Reading a nanobody interface with an ASCH domain protein

The target is an ASCH domain-containing protein from Micrococcales, and the sequence may represent just one domain of it.

Target sequence: MPVQQQVIEFHPRHRAAVLNGTKTLTVRWNEAITVGAAWLAFDPAGREMLDGVVLKIQRFPLNKLTAAAVRAPENTDMAEYVRQLRENYYPSMPTDALLDVVHFRIQGPQHR

The starting nanobody: EVQLVESGGGLVQAGGSLRLSCVASGIIIGSNPIAWYRQPPGNERDWVATINSRGIYYADSVKGRFTVSRDNAKNTLYLQMNSLEPEDTATYYCWDMNSRIWGQGTLVTVSS

The two are predicted to dock like this:
Amino acid sequence: MPVQQQVIEFHPRHRAAVLNGTKTLTVRWNEAITVGAAWLAFDPAGREMLDGVVLKIQRFPLNKLTAAAVRAPENTDMAEYVRQLRENYYPSMPTDALLDVVHFRIQGPQHR
Amino acid sequence: EVQLVESGGGLVQAGGSLRLSCVASGIIIGSNPIAWYRQPPGNERDWVATINSRGIYYADSVKGRFTVSRDNAKNTLYLQMNSLEPEDTATYYCWDMNSRIWGQGTLVTVSS
């Protein structure tokens, strides 16, 4: 049976931080991400995908997302954080949205 | 089992149009990131376009001339190719990123 494995897309600017382990968290809305193995992709061609794993997913209403939950400095203006998330990535995100805080890492020797 | 079957290739004069199809089984086209690639005679495979959870992306060389669409009821991905040039001559493949399965390809020949 062929094995299907989810792909999590990142902007190319995040590749180095994901590869070296300093970026291990991403905030998503309305994306079907599950715990388990994942390809981590950094360009639309899919030429370079890293072998990764989603370790846990924490779900928060927009108005309950904390700076700690997203590993931001404690003085972060979370209303502004959410506003920028909506404007930059999810313009159709409703005010009552549920956000996924996705914890992940790269794993093992990397494959294509 | 995942299978991808491309069709719609053929001989067309420069300036003409052609529509390629990629019919999938064992995956659901609407949920997987899928790419179109092409391999010109004697050359490496080149990325053409991708549809994924973030949108539809095109290589610069085809942007404005090629359009990706899908028909979820037929589990089919399409590549509409307009304003074809001799440089577009290649075998065209679809590629499912989740399973990493390639189709067998369909040949497009553009005569000047």

The site spans the target's N-terminal stretch from V3 to F10, a strand and loop from T26 to A32, a strand and loop from W39 to M49, and a region around helical Y89. Both chains are numbered sequentially, without an antibody numbering scheme.

Every structure and binding outcome here is a computed prediction, untested by experiment. Each candidate carries replacements in the binder and is compared with the best design so far, initially the starting nanobody.

Problem. The starting design has no reliable placement on the target, so I28 in CDR1 has no known partners. Does I28->T make a better predicted binder?

Solution. No, it is about the same. Threonine makes no lasting target contact, so its hydroxyl presumably has nothing to offer here. The starting design stays.

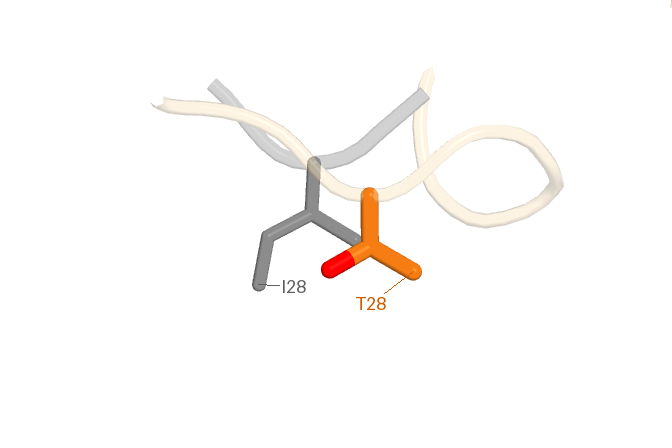
I28->T, with no target residue near enough to draw; close-ups show old side chains gray, new ones orange and target residues blue. Throughout, dashed lines are the polar contacts of just the one model drawn; the text follows the consensus of the predictions, so the two can differ.

Problem. N52 in CDR2 likewise has no defined contacts. What is the expected outcome of N52->W?

Solution. Binding is likely much improved. Tryptophan lies against target V7, E9, A41 and P44 and hydrogen-bonds to the P44 backbone. Its broad ring probably anchors the binder by covering this largely nonpolar patch. W52 is carried forward.

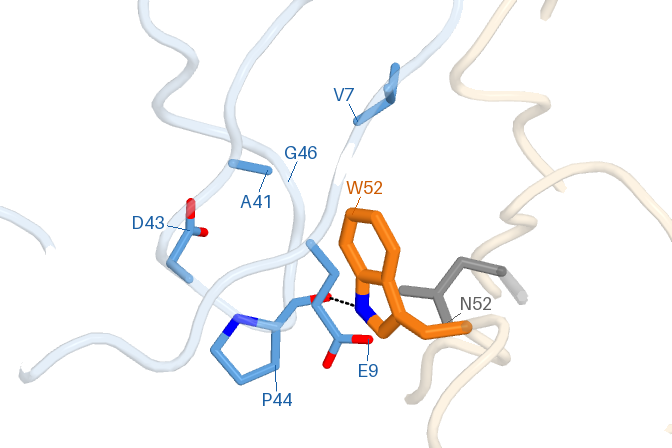
N52->W with target V7, E9, A41 and P44.

Problem. Binder Y57 in CDR2 touches target E9 and P44 and hydrogen-bonds to E9. How would predicted binding shift with Y57->M?

Solution. It would likely weaken greatly. Methionine keeps the P44 contact but has no hydroxyl for E9. Binder W52 also loses target V7, A41 and its backbone bond, suggesting that tyrosine helps seat it. A few new contacts elsewhere do not compensate, and Y57 stays.

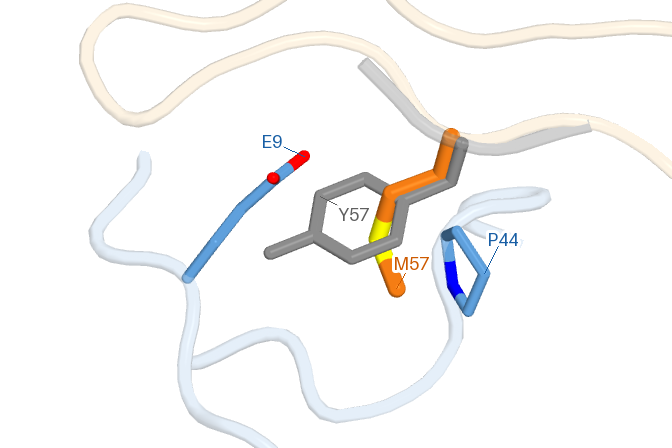
Y57->M with target E9 and P44.

Problem. Binder R54 in CDR2 forms a salt bridge with target E31, hydrogen-bonds to Y90 and the V27 backbone, and rests against Y89, Y90 and the like-charged R28. Is predicted binding lost with R54->T?

Solution. Yes, it declines. Threonine trades that whole network for a hydrogen bond to target E9. It is probably too short to span these partners, and it has no charge for E31. R54 stays.

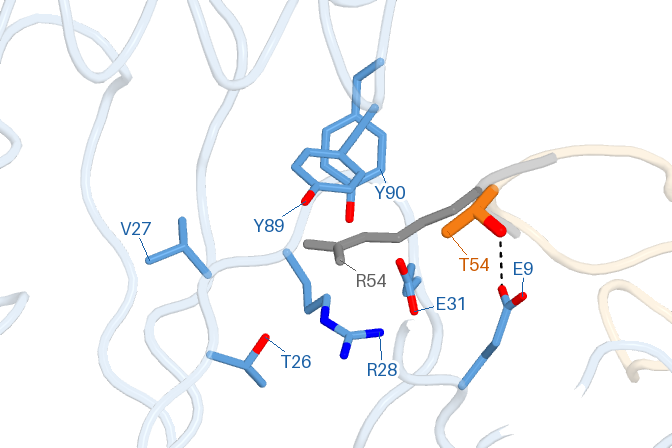
R54->T with target E9, V27, R28, E31, Y89 and Y90.

Problem. Next door, binder S53 sits against target E31. Does S53->G reduce predicted binding?

Solution. Yes, sharply. Glycine only grazes target E9, E31, Y89 and Y90, while binder W95 and M97 lose target G46 and M49, respectively. Removing the side chain may loosen the loop between W52 and R54. The replacement is dropped.

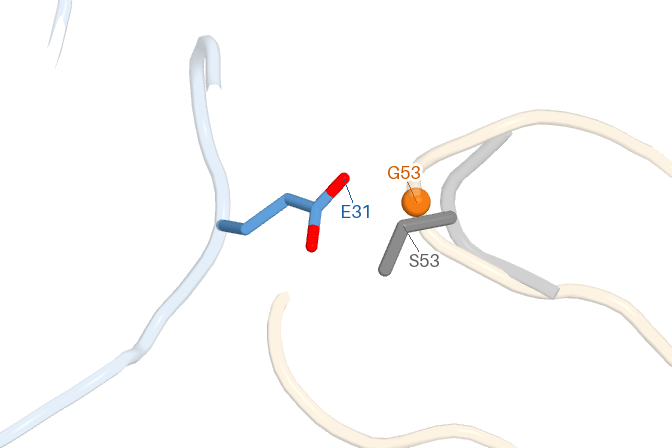
S53->G with target E31.

Problem. Return to binder R54 and its network with target V27, R28, E31, Y89 and Y90. Does R54->Q make a better predicted binder?

Solution. No, a far worse one, which cannot be placed with confidence. Glutamine can donate hydrogen bonds, but probably lacks the reach and charge this site needs. Arginine remains.

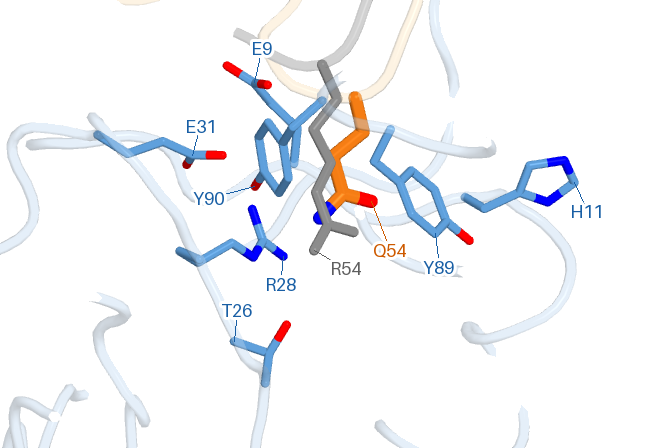
R54->Q with target R28, E31, Y89 and Y90.

Problem. Binder P33 in CDR1 just brushes target V7. What is the expected outcome of P33->S?

Solution. Binding is likely improved. Serine hydrogen-bonds to target E9, which proline cannot do, and binder S53 now bonds to E9 too. Binder W52 gains target D43 but gives up V7 and its P44 backbone bond. Better pairing of the E9 carboxylate plausibly outweighs the losses, and S33 is carried forward.

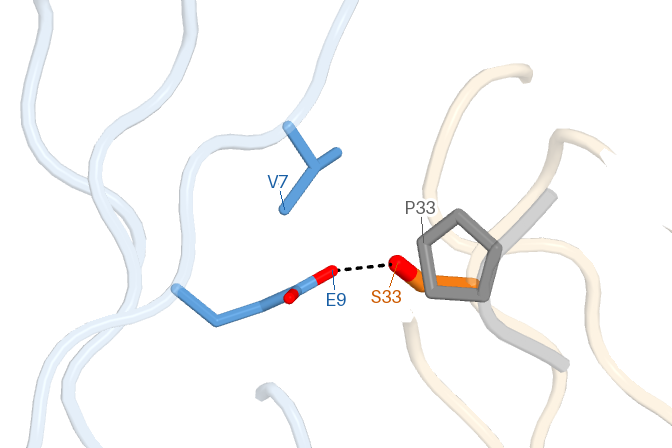
P33->S with target V7 and E9.

Problem. In CDR2, binder T50 and Y57 touch target P44, with T50 bonding to its backbone. In CDR3, R100 lies against target W39 and M49. How would predicted binding shift with T50->R, Y57->R and R100->L together?

Solution. It would likely weaken greatly, and no dependable pose emerges. Two long, charged side chains may fit poorly around target P44, but no single replacement can be blamed. None is kept.

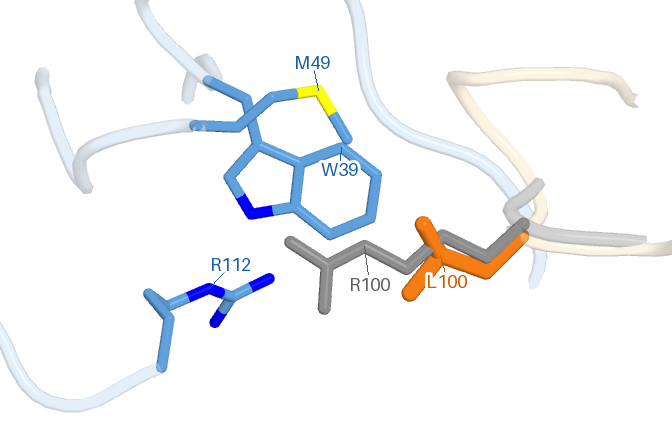
R100->L laid onto the earlier design's pose, with target W39, M49 and R112.

Problem. In the best design so far, binder I28 has no persistent partner on the target. Is predicted binding lost with I28->T in this setting?

Solution. No, it is preserved at about the same level. Threonine finds no partner either, which probably explains the indifference. I28 stays.

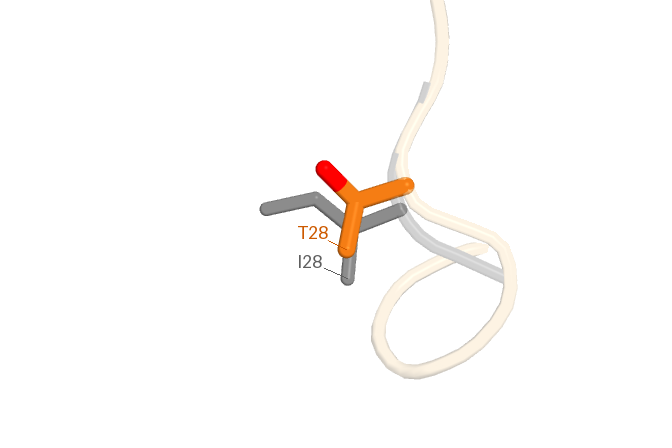
I28->T, with no target residue close enough to appear.

Problem. Binder N32 in CDR1 has no regular target contact, S53 hydrogen-bonds to target E9 and E31, and N98 in CDR3 bonds to the target Q5 backbone and touches V7. Do N32->D, S53->A and N98->Q together reduce predicted binding?

Solution. Yes, greatly. Aspartate stays unengaged. Alanine and glutamine keep their main-chain bonds but lose the side-chain ones, although glutamine touches target Q5, Q6 and V7. Binder G26 also loses its bond to target Q4. The missing bonds may explain the drop, though the replacements cannot be separated. All are dropped.

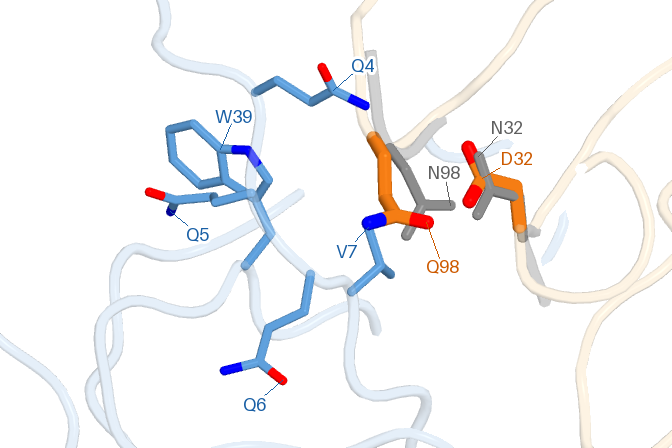
N98->Q and N32->D with target Q4, Q5, Q6 and V7.

Problem. Binder R100 rests against target W39 and M49. Does R100->I make a better predicted binder?

Solution. No, a worse one. Isoleucine keeps W39 but misses M49, and the bond from binder G26 to target Q4 disappears. In this setting, the shorter side chain may cover the patch less fully. R100 stays for this round.

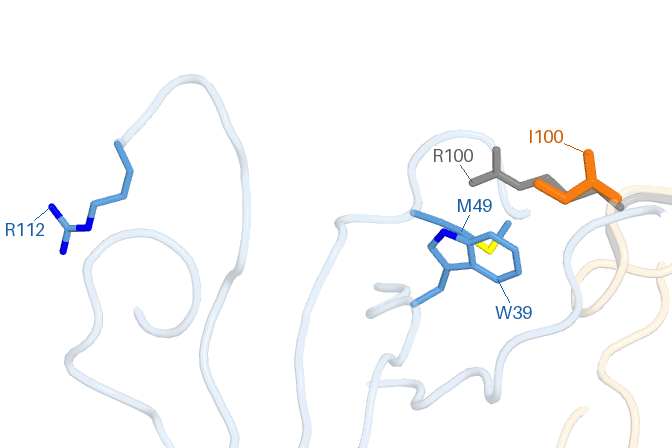
R100->I with target W39, M49 and R112.

Problem. Binder W52 covers target E9, A41, D43 and P44. What is the expected outcome of W52->R?

Solution. Binding is likely impaired. Arginine makes a salt bridge with E9 but leaves the other three, and binder S53 loses hydrogen bonds to target E9 and E31. A charge pair apparently cannot stand in for the ring's broad coverage. W52 stays.

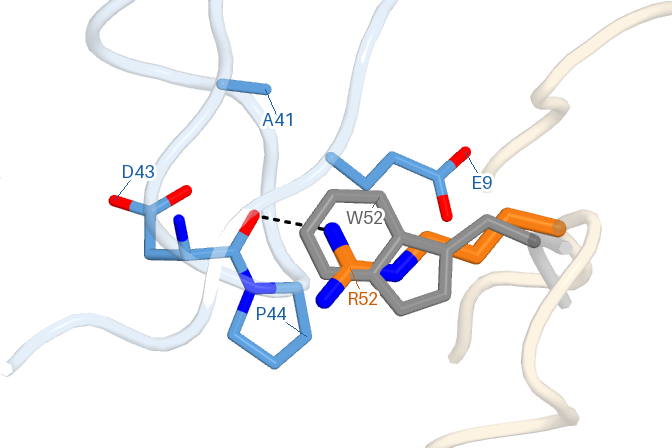
W52->R with target E9, A41, D43 and P44.

Problem. Binder R54 holds its network around target E31 and Y90, S99 in CDR3 touches target Q4, and R100 meets target W39 and M49. How would predicted binding shift with R54->L, S99->L and R100->K?

Solution. It would likely weaken. L99 and K100 keep their predecessors' partners, but L54 touches only target Y90. The lost arginine network is the natural suspect, given the single replacements there, though this candidate does not isolate it. None is kept.

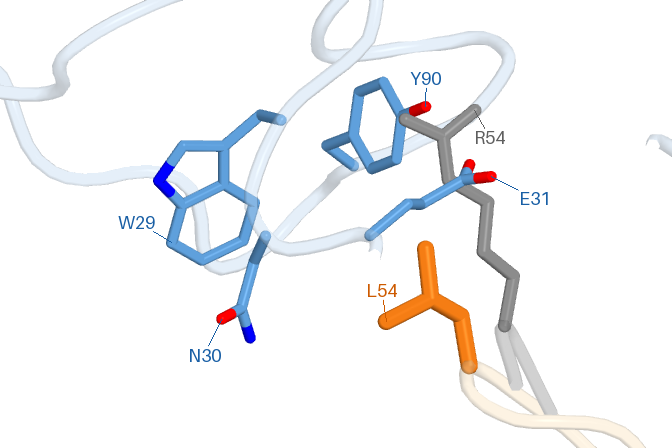
R54->L, with the old binder laid onto the new pose, beside target W29, N30, E31 and Y90.

Problem. Binder I34 in CDR1 makes no sustained target contact, S53 hydrogen-bonds to target E9 and E31, and R100 touches target W39 and M49. Is predicted binding lost with I34->M, S53->N and R100->I?

Solution. No, it is gained. Methionine stays clear of the target. Asparagine keeps both bonds to E9 and touches E31 without bonding, while isoleucine now reaches both W39 and M49. Binder I27 and N32 pick up target Q4, and S33 gains V7, although a few other contacts go.

R100->I alone was unfavorable, so its effect may depend on its companions, or they may outweigh it. The contacts do not settle which. All three are carried forward.

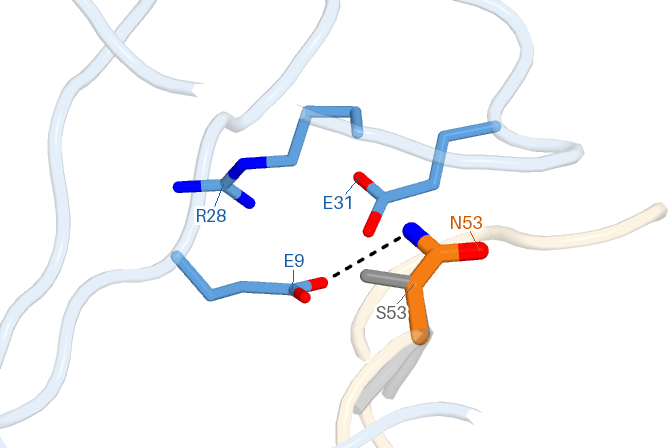
S53->N with target E9, R28 and E31.

Problem. Binder W52 now spans target E9, A41, F42, D43 and P44. Does W52->N, restoring the starting residue, reduce predicted binding?

Solution. Yes, drastically, and the binder's position becomes uncertain. The small amide presumably cannot cover this surface, even with the later improvements in place. Tryptophan remains.

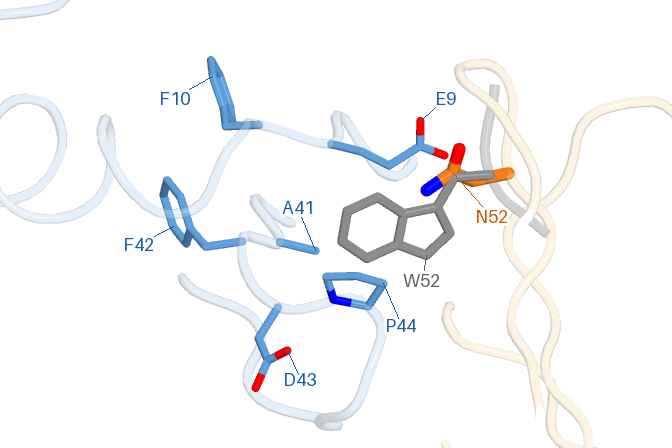
W52->N laid onto the earlier design's pose, with target E9, A41, F42, D43 and P44.

Problem. In CDR1, binder I27 touches target Q4 and N32 hydrogen-bonds to it. Binder N98 bonds to the target Q5 backbone and touches V7. Do I27->T, N32->S and N98->I make a better predicted binder?

Solution. No, a far worse one, without a reliable pose. All three alter the grip on the target's N-terminal stretch, and isoleucine has no side-chain donor for Q5. Their individual shares are unknown, and none is kept.

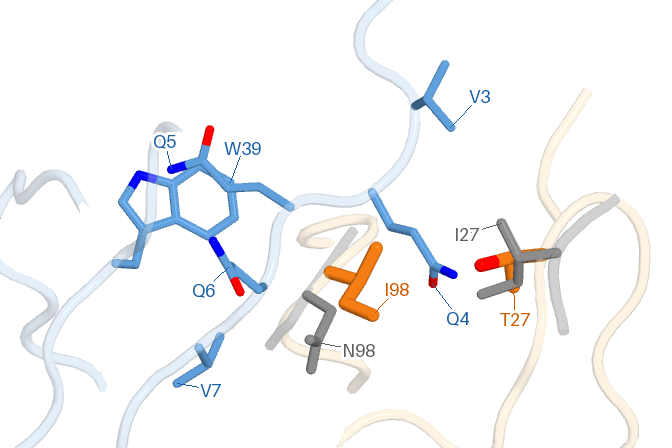
N98->I and I27->T laid onto the earlier design's pose, with target Q4, Q5 and V7.

Problem. Binder R54 still pairs with target E31, bonds to V27 and Y90, and touches R28 and Y89. What is the expected outcome of R54->K?

Solution. Binding is likely much impaired. Lysine sits against target E9, bonding to it through the main chain, and stays near the positive R28 without the E31 salt bridge. Binder N53 also loses a bond to E9. Charge alone seems insufficient: arginine's flat guanidinium group can serve several partners at once. R54 stays.

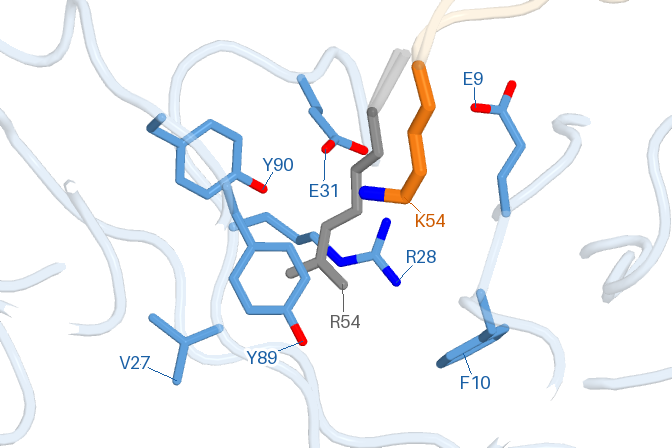
R54->K with target E9, V27, R28, E31, Y89 and Y90.

Problem. Binder S33 and N53 both hydrogen-bond to target E9 and touch V7 and E31, respectively, while R54 holds its usual network. How would predicted binding shift with S33->T, N53->S and R54->K?

Solution. It would likely weaken greatly, leaving no trustworthy placement. R54->K alone gave a large predicted loss and could suffice here, so we learn little about the other two. All are dropped.

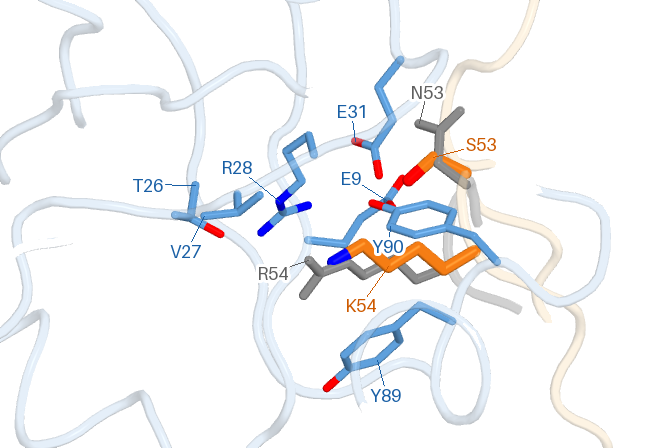
R54->K and N53->S laid onto the earlier design's pose, with target E9, R28, E31 and Y90.

Problem. Binder I27 touches target Q4, W52 covers target E9 and A41 through P44, and N98 engages target Q5 and V7. Is predicted binding lost with I27->T, W52->I and N98->F?

Solution. Yes, it declines steeply, and the complex is no longer modelled with confidence. Losing both the broad ring and the hydrogen-bonding amide is a plausible cause, but the effects cannot be separated. None is kept.

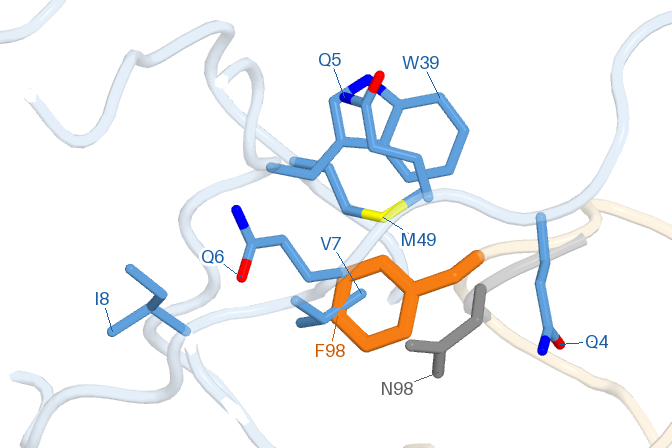
N98->F laid onto the earlier design's pose, with target Q5, V7, W39 and M49.

The best design overall carries P33->S, I34->M, N52->W, S53->N and R100->I. It is predicted to bind far better than the start, with a confidently modelled interface.

Final sequence: EVQLVESGGGLVQAGGSLRLSCVASGIIIGSNSMAWYRQPPGNERDWVATIWNRGIYYADSVKGRFTVSRDNAKNTLYLQMNSLEPEDTATYYCWDMNSIIWGQGTLVTVSS

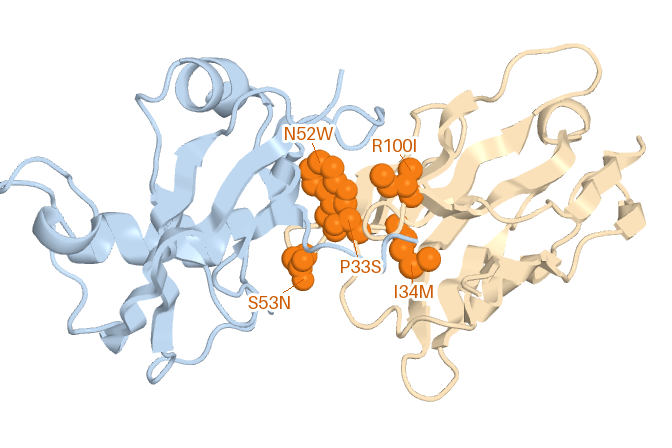
The whole final complex, with the target pale blue, the binder pale orange and side chains that differ from the start as orange spheres.

What, then, does this target want? The predictions favor a binder built around CDR2. Tryptophan at 52 covers target E9 and A41 through P44, with binder Y57, T50 and framework W47 also meeting P44. Arginine at 54 links target V27, E31 and Y90. Small polar side chains at 33 and 53 supply hydrogen bonds to target E9.

At the edges, the favored design holds target Q4, Q5 and V7 with CDR1 and N98, though the evidence there comes from combined replacements. Binder position 100 meets target W39 and M49, and the merit of isoleucine there appears to depend on context. Position 28 tolerates either isoleucine or threonine.

The predictions argue against giving up the ring at 52, placing glycine at 53 or methionine at 57, and replacing arginine at 54, even with a lysine of the same charge.